Editing an antibody Fv against an Arabidopsis U-box domain

The target is the U-box domain of putative U-box domain-containing protein 58 from Arabidopsis thaliana: QPPSSFFCPITQEVMKDPHFAADGFTYEAESIRKWLSTGHQTSPMTNLRLSHLTLVPNRALRSAIEELV

The starting antibody Fv is: VH: QITLKESGPTLVKPTQTLTLTCTFSGFSLSDDFVGVSWIRQPPGKALEWLASIYWNDVKRNNPSLKSRLTVTKDTSKNQVVLTMTNMDPVDTATYYCARRSLEAGSPGAFDIWGQGTLVTVSS VL: DIQMTQSPSSLSTSVGDRVTITCRASQDYRYRYAWYQQKPGKAPKLLIYAARNLQSGVASRFSGSGSGTDFTFTISSLQPEDVATYFCQQASPKSYTFGQGTKLEIK

Antibody residues are marked HC for the heavy chain or LC for the light chain, and unmarked residues belong to the target. Numbering is sequential along each chain shown.

The site includes a loop spanning Phe7 to Glu13, helical residues Ser4, Lys34 and Trp35, Phe25 on a strand, and loop residues from His40 to Asn47. All structures and effects on binding described here are computed, not measured. Each candidate is built from and compared with the best design so far, called the reference.

What happens with LC Lys94→Leu in CDR-L3, where the lysine rests against Phe7 and hydrogen-bonds to the Pro2 backbone? Predicted binding is improved, and this candidate becomes the reference. The leucine gives up the bond but touches Gln1 and Phe7, while HC Glu103 gains contact with Trp35. A nonpolar side chain probably suits the Phe7 ring better than a charged one.

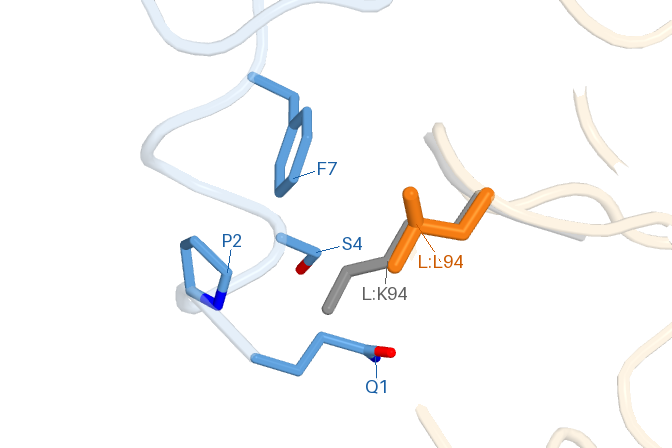
LC Lys94→Leu is shown with the old side chain in gray, the new one in orange, and target residues Gln1, Pro2, Ser4 and Phe7 in blue. Here and below, any dashes link polar atoms that lie close in one sampled model; the text counts only contacts that most of the models share.

HC Arg60 in CDR-H2 hydrogen-bonds to the Gln12 backbone, so what does HC Arg60→Val do? The candidate scores below the reference, and the arginine stays. Valine makes no lasting target contact, presumably because it has neither the reach nor a side-chain hydrogen-bond donor.

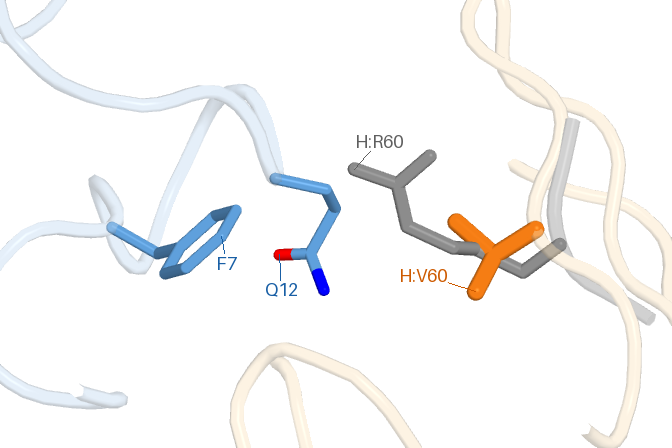
HC Arg60→Val is shown with Phe7 and Gln12.

How does HC Tyr54→Leu/Leu102→Ser/Glu103→Leu fare? The CDR-H2 tyrosine touches Gln12, while in CDR-H3 the leucine meets Ile10 and Trp35 and the glutamate meets Trp35 and His40. Predicted binding is weaker, so none of the edits is kept. HC Leu54 still contacts Gln12, but HC Ser102 only grazes Trp35 and His40, and HC Leu103 hardly reaches His40. Looser packing around Trp35 is a plausible cause, although no single edit can be blamed.

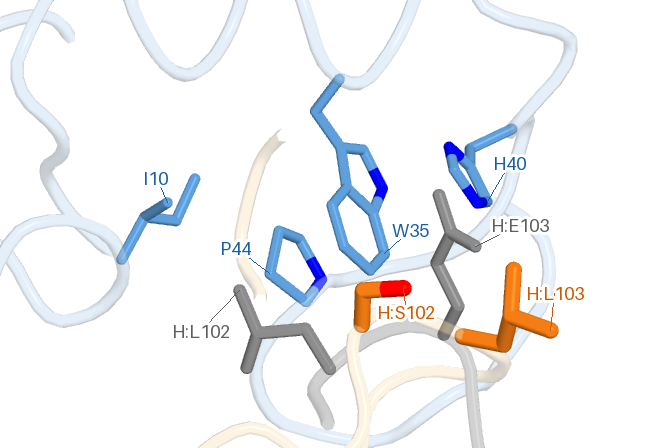
HC Leu102→Ser/Glu103→Leu is shown with Ile10, Trp35, His40 and Pro44.

What follows from LC Pro93→Gly, where the CDR-L3 proline lies against Ser4 and Phe7 and its backbone bonds to Gln12? The edit is expected to reduce affinity and is dropped. Glycine merely brushes Ser4 and Gln12. The proline ring likely supplies both a packing surface and the stiffness that positions the loop.

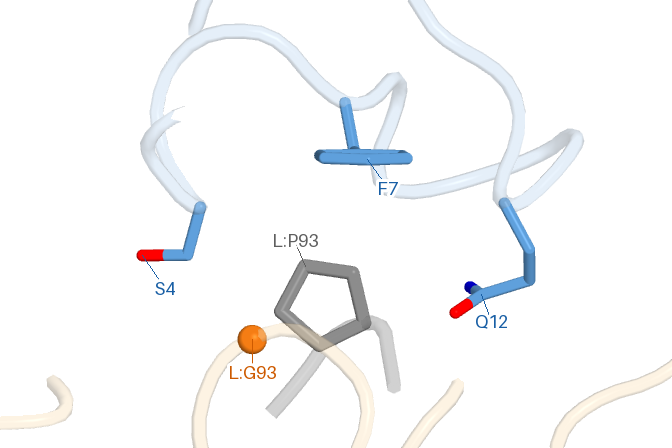
LC Pro93→Gly is shown with Ser4, Phe7 and Gln12.

What does HC Tyr54→Asn do where the aromatic ring leans on Gln12? Predicted binding is slightly stronger, giving a new reference. The asparagine hydrogen-bonds to Gln12, as LC Tyr96 now does, although HC Arg100 loses its bond to the Pro9 backbone. A compact amide may be a better partner for glutamine than a bulky ring.

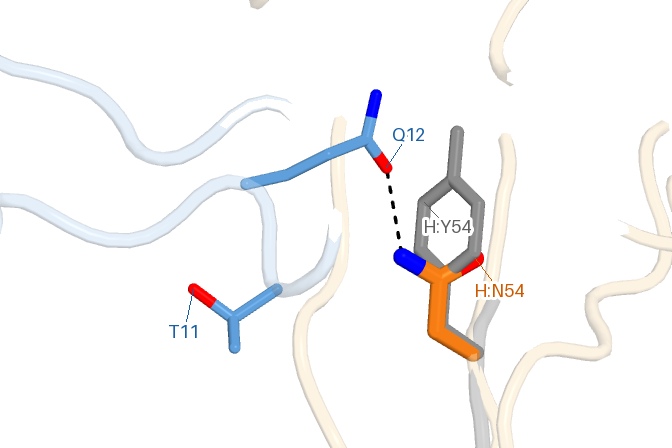
HC Tyr54→Asn is shown with Thr11 and Gln12.

With HC Leu102 seated against Ile10 and Trp35, what is the effect of HC Leu102→Ala? Predicted binding is reduced, and the reference stands. Alanine keeps Trp35 but loses Ile10, and HC Trp55 loses Ile10 too. A methyl group seems too small to cover this hydrophobic patch.

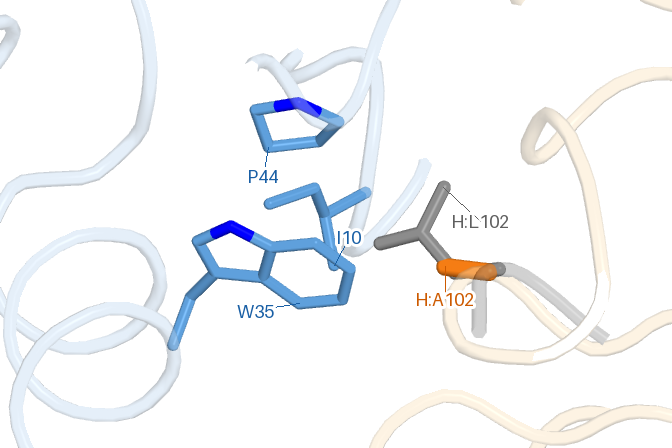
HC Leu102→Ala is shown with Ile10, Trp35 and Pro44.

What comes of LC Arg30→His/Tyr31→Thr/Asn53→Thr? In CDR-L1 the arginine touches Phe25 and the tyrosine touches Phe25 and Thr46, while the CDR-L2 asparagine bonds to the Thr46 backbone. Predicted binding is essentially unchanged, and the edits are not carried forward. LC His30 keeps Phe25, LC Thr31 has no stable contact, and LC Thr53 skims Thr46 and Asn47. A new bond from the HC Gly105 backbone to Asn47 may offset the losses.

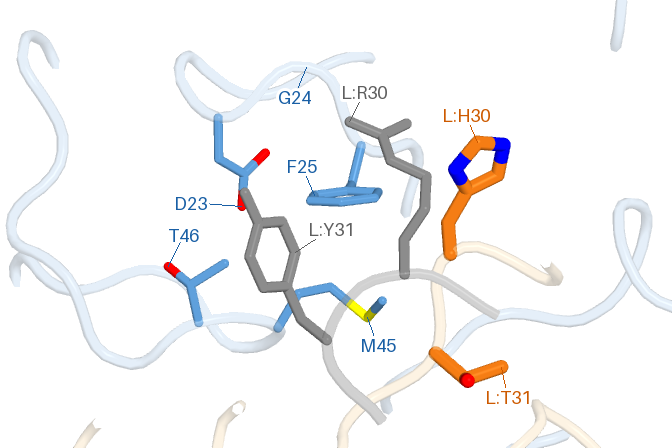
LC Arg30→His/Tyr31→Thr is shown with Asp23, Gly24, Phe25, Met45 and Thr46.

HC Val58 in CDR-H2 sits against Glu13, so how does HC Val58→Arg compare? It scores below the reference and is set aside. The arginine keeps the contact and adds a salt bridge to Glu13, while LC Ala50 loses Thr46. These contacts do not readily explain the result. Ordering and partly desolvating a long charged side chain may cost more than the ion pair returns.

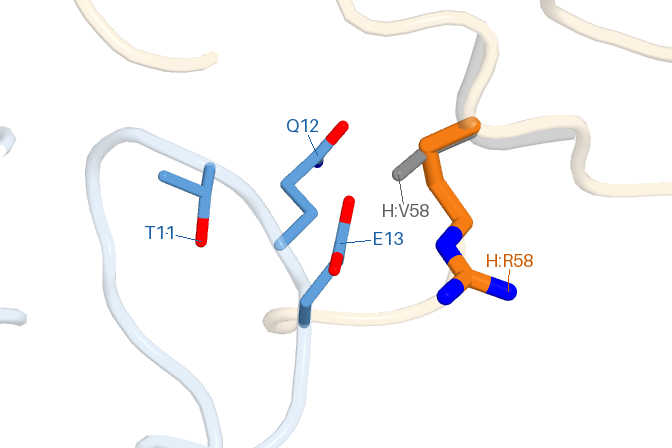
HC Val58→Arg is shown with Thr11, Gln12 and Glu13.

What happens when HC Asn54→Lys replaces the amide bonded to Gln12? Predicted binding is far weaker, so the asparagine remains. Lysine bonds to the Ile10 backbone instead, and the bonds from HC Asn56 to the Thr11 backbone and from LC Tyr96 to Gln12 disappear. Its length and charge appear to disrupt the polar network around this loop.

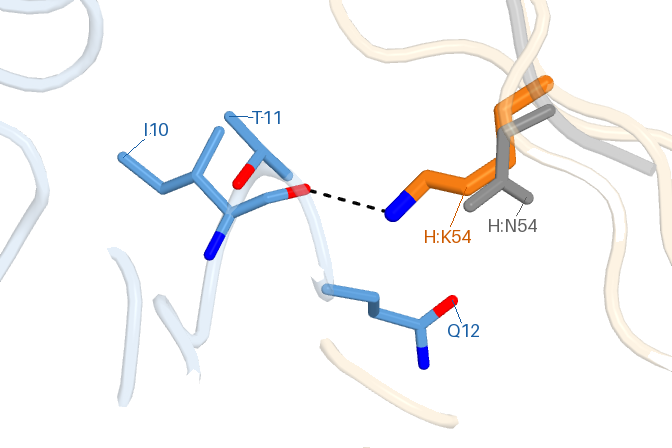
HC Asn54→Lys is shown with Ile10, Thr11 and Gln12.

How does LC Tyr31→Leu perform where the ring meets Phe25 and Thr46? The candidate scores slightly below the reference and is not kept. Leucine makes only faint contact with Thr46, while LC Arg30 gains a bond to the Gly24 backbone. The ring's contribution seems modest, which fits the unchanged prediction when threonine replaces it alongside other edits.

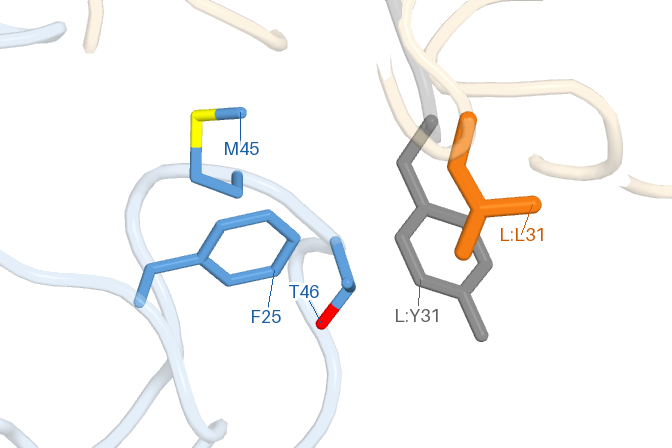
LC Tyr31→Leu is shown with Phe25, Met45 and Thr46.

What does HC Val58→Lys do at the valine's contact with Glu13? Predicted binding is reduced, and valine is retained. Lysine touches Glu13 without forming a salt bridge, and the LC Pro93 backbone loses its bond to Gln12. Together with the arginine result, this suggests that long positive side chains fit poorly here despite the nearby acid.

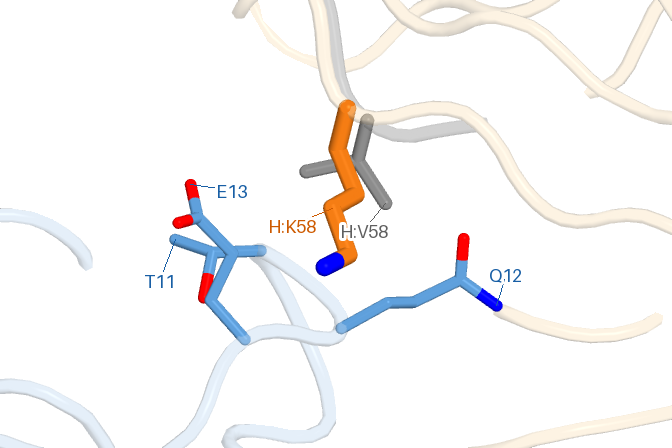
HC Val58→Lys is shown with Thr11, Gln12 and Glu13.

What is the effect of LC Tyr49→Leu, at a framework tyrosine that both touches and hydrogen-bonds to Asn47? The candidate scores about level with the reference, which stays in place. Leucine has no consistent target contact, so the tyrosine's interaction with Asn47 probably adds little.

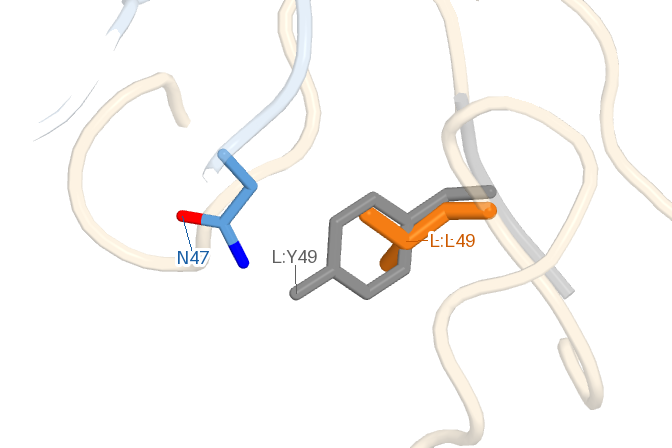
LC Tyr49→Leu is shown with Asn47.

How does HC Phe33→Ile/Val58→Asn fare, given that the CDR-H1 phenylalanine spans Ile10, Lys34 and Trp35 and the valine touches Glu13? The pair is expected to reduce affinity greatly and is discarded. HC Ile33 keeps Lys34 and Trp35 but misses Ile10, while HC Asn58 adds a bond to Glu13. HC Asp32 loses its salt bridge to Lys34, and HC Asn54 its bond to Gln12. Removing the ring may unsettle this region, but neither edit is tested alone.

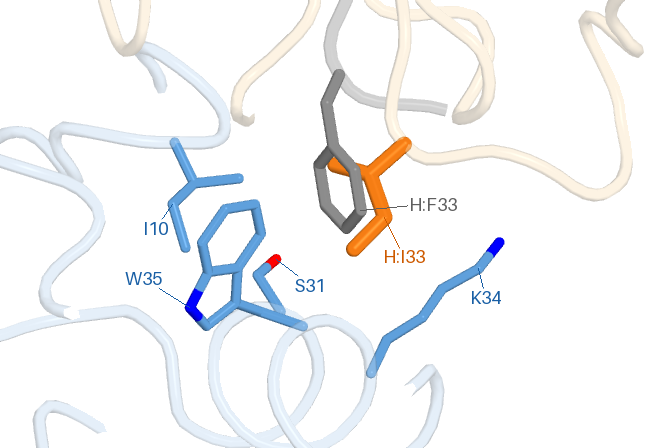
HC Phe33→Ile is shown with Ile10, Ser31, Lys34 and Trp35.

What results from HC Ser106→Gly/LC Tyr29→Glu/LC Ala51→Leu? The CDR-H3 serine grazes Pro44 and Met45, the CDR-L1 tyrosine grazes Ser4 and Met45, and the CDR-L2 alanine has no stable contact. Predicted binding is stronger, and all three edits enter the reference. LC Glu29 hydrogen-bonds to Ser4, HC Gly106 brushes Pro44, and LC Leu51 makes no lasting contact, while LC Pro93 loses its backbone bond to Gln12. A carboxylate is a good hydrogen-bond acceptor and may suit Ser4, but the gain belongs to the edits as a group.

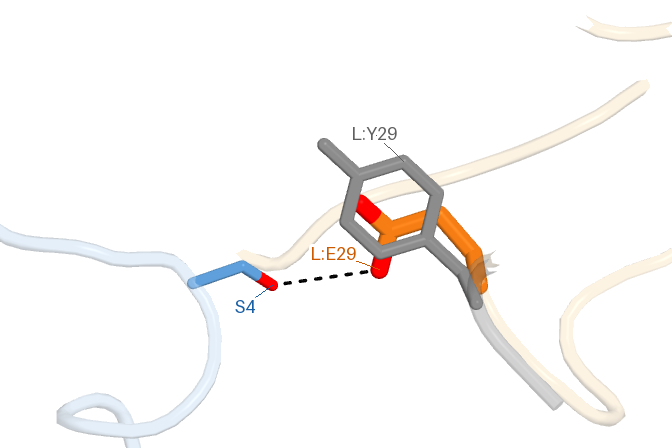
LC Tyr29→Glu is shown with Ser4.

What does HC Arg100→Gly/Leu102→Ile do in CDR-H3, where the arginine now only skims Ile10 and Gln12 and the leucine covers Ile10, Trp35 and Pro44? Predicted binding is slightly improved, and the pair is carried forward. Isoleucine keeps the leucine's partners, and glycine has no stable contact. LC Pro93 regains its bond to Gln12, and LC Asn53 gains one to Asn47. Removing a large, little-used side chain may let the loops settle, though the two edits cannot be separated.

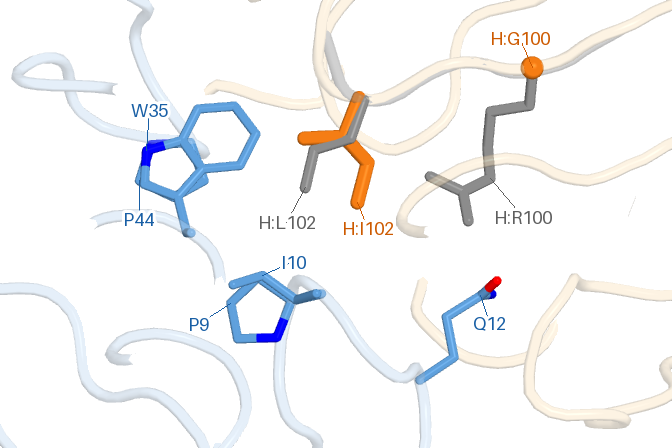
HC Arg100→Gly/Leu102→Ile is shown with Pro9, Ile10, Gln12, Trp35 and Pro44.

This candidate is the best overall, with a confidently modelled interface and predicted binding far stronger than at the start. It carries HC Tyr54→Asn/Arg100→Gly/Leu102→Ile/Ser106→Gly and LC Tyr29→Glu/Ala51→Leu/Lys94→Leu.

Its sequence is: VH: QITLKESGPTLVKPTQTLTLTCTFSGFSLSDDFVGVSWIRQPPGKALEWLASINWNDVKRNNPSLKSRLTVTKDTSKNQVVLTMTNMDPVDTATYYCARGSIEAGGPGAFDIWGQGTLVTVSS VL: DIQMTQSPSSLSTSVGDRVTITCRASQDERYRYAWYQQKPGKAPKLLIYALRNLQSGVASRFSGSGSGTDFTFTISSLQPEDVATYFCQQASPLSYTFGQGTKLEIK

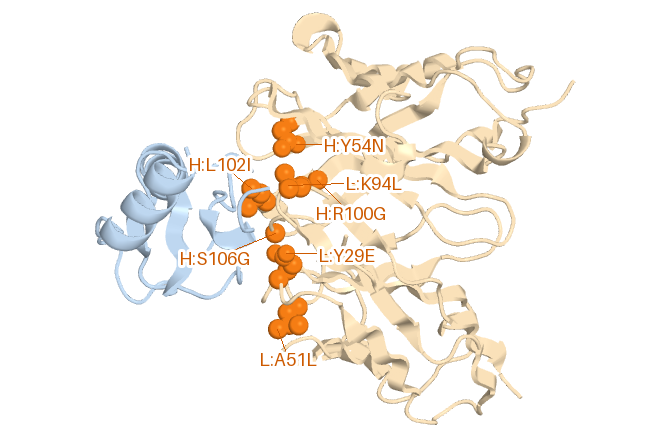
The whole final complex is shown with the target in pale blue, the binder in pale orange, and side chains that differ from the start as orange spheres.

The predictions favor a binder that covers two hydrophobic patches. Ile10 and Trp35 suit leucine or isoleucine at HC 102 and probably an aromatic ring at HC 33, with HC Asp32 nearby to pair with Lys34. Phe7 suits a rigid proline at LC 93 and a nonpolar leucine at LC 94.

Around Thr11 and Gln12, they favor well-placed hydrogen bonds from a short amide at HC 54 and a long donor at HC 60, supported by HC Asn56 and LC Tyr96. Glutamate at LC 29, leucine at LC 51 and glycines at HC 100 and HC 106 are favored only as parts of combined edits, while the tyrosines at LC 31 and LC 49 appear to matter less.

The predictions argue against shrinking the residues that cover either patch, shortening HC Arg60, placing lysine at HC 54, or replacing the compact HC Val58 with a long positive side chain, even one that can form a salt bridge.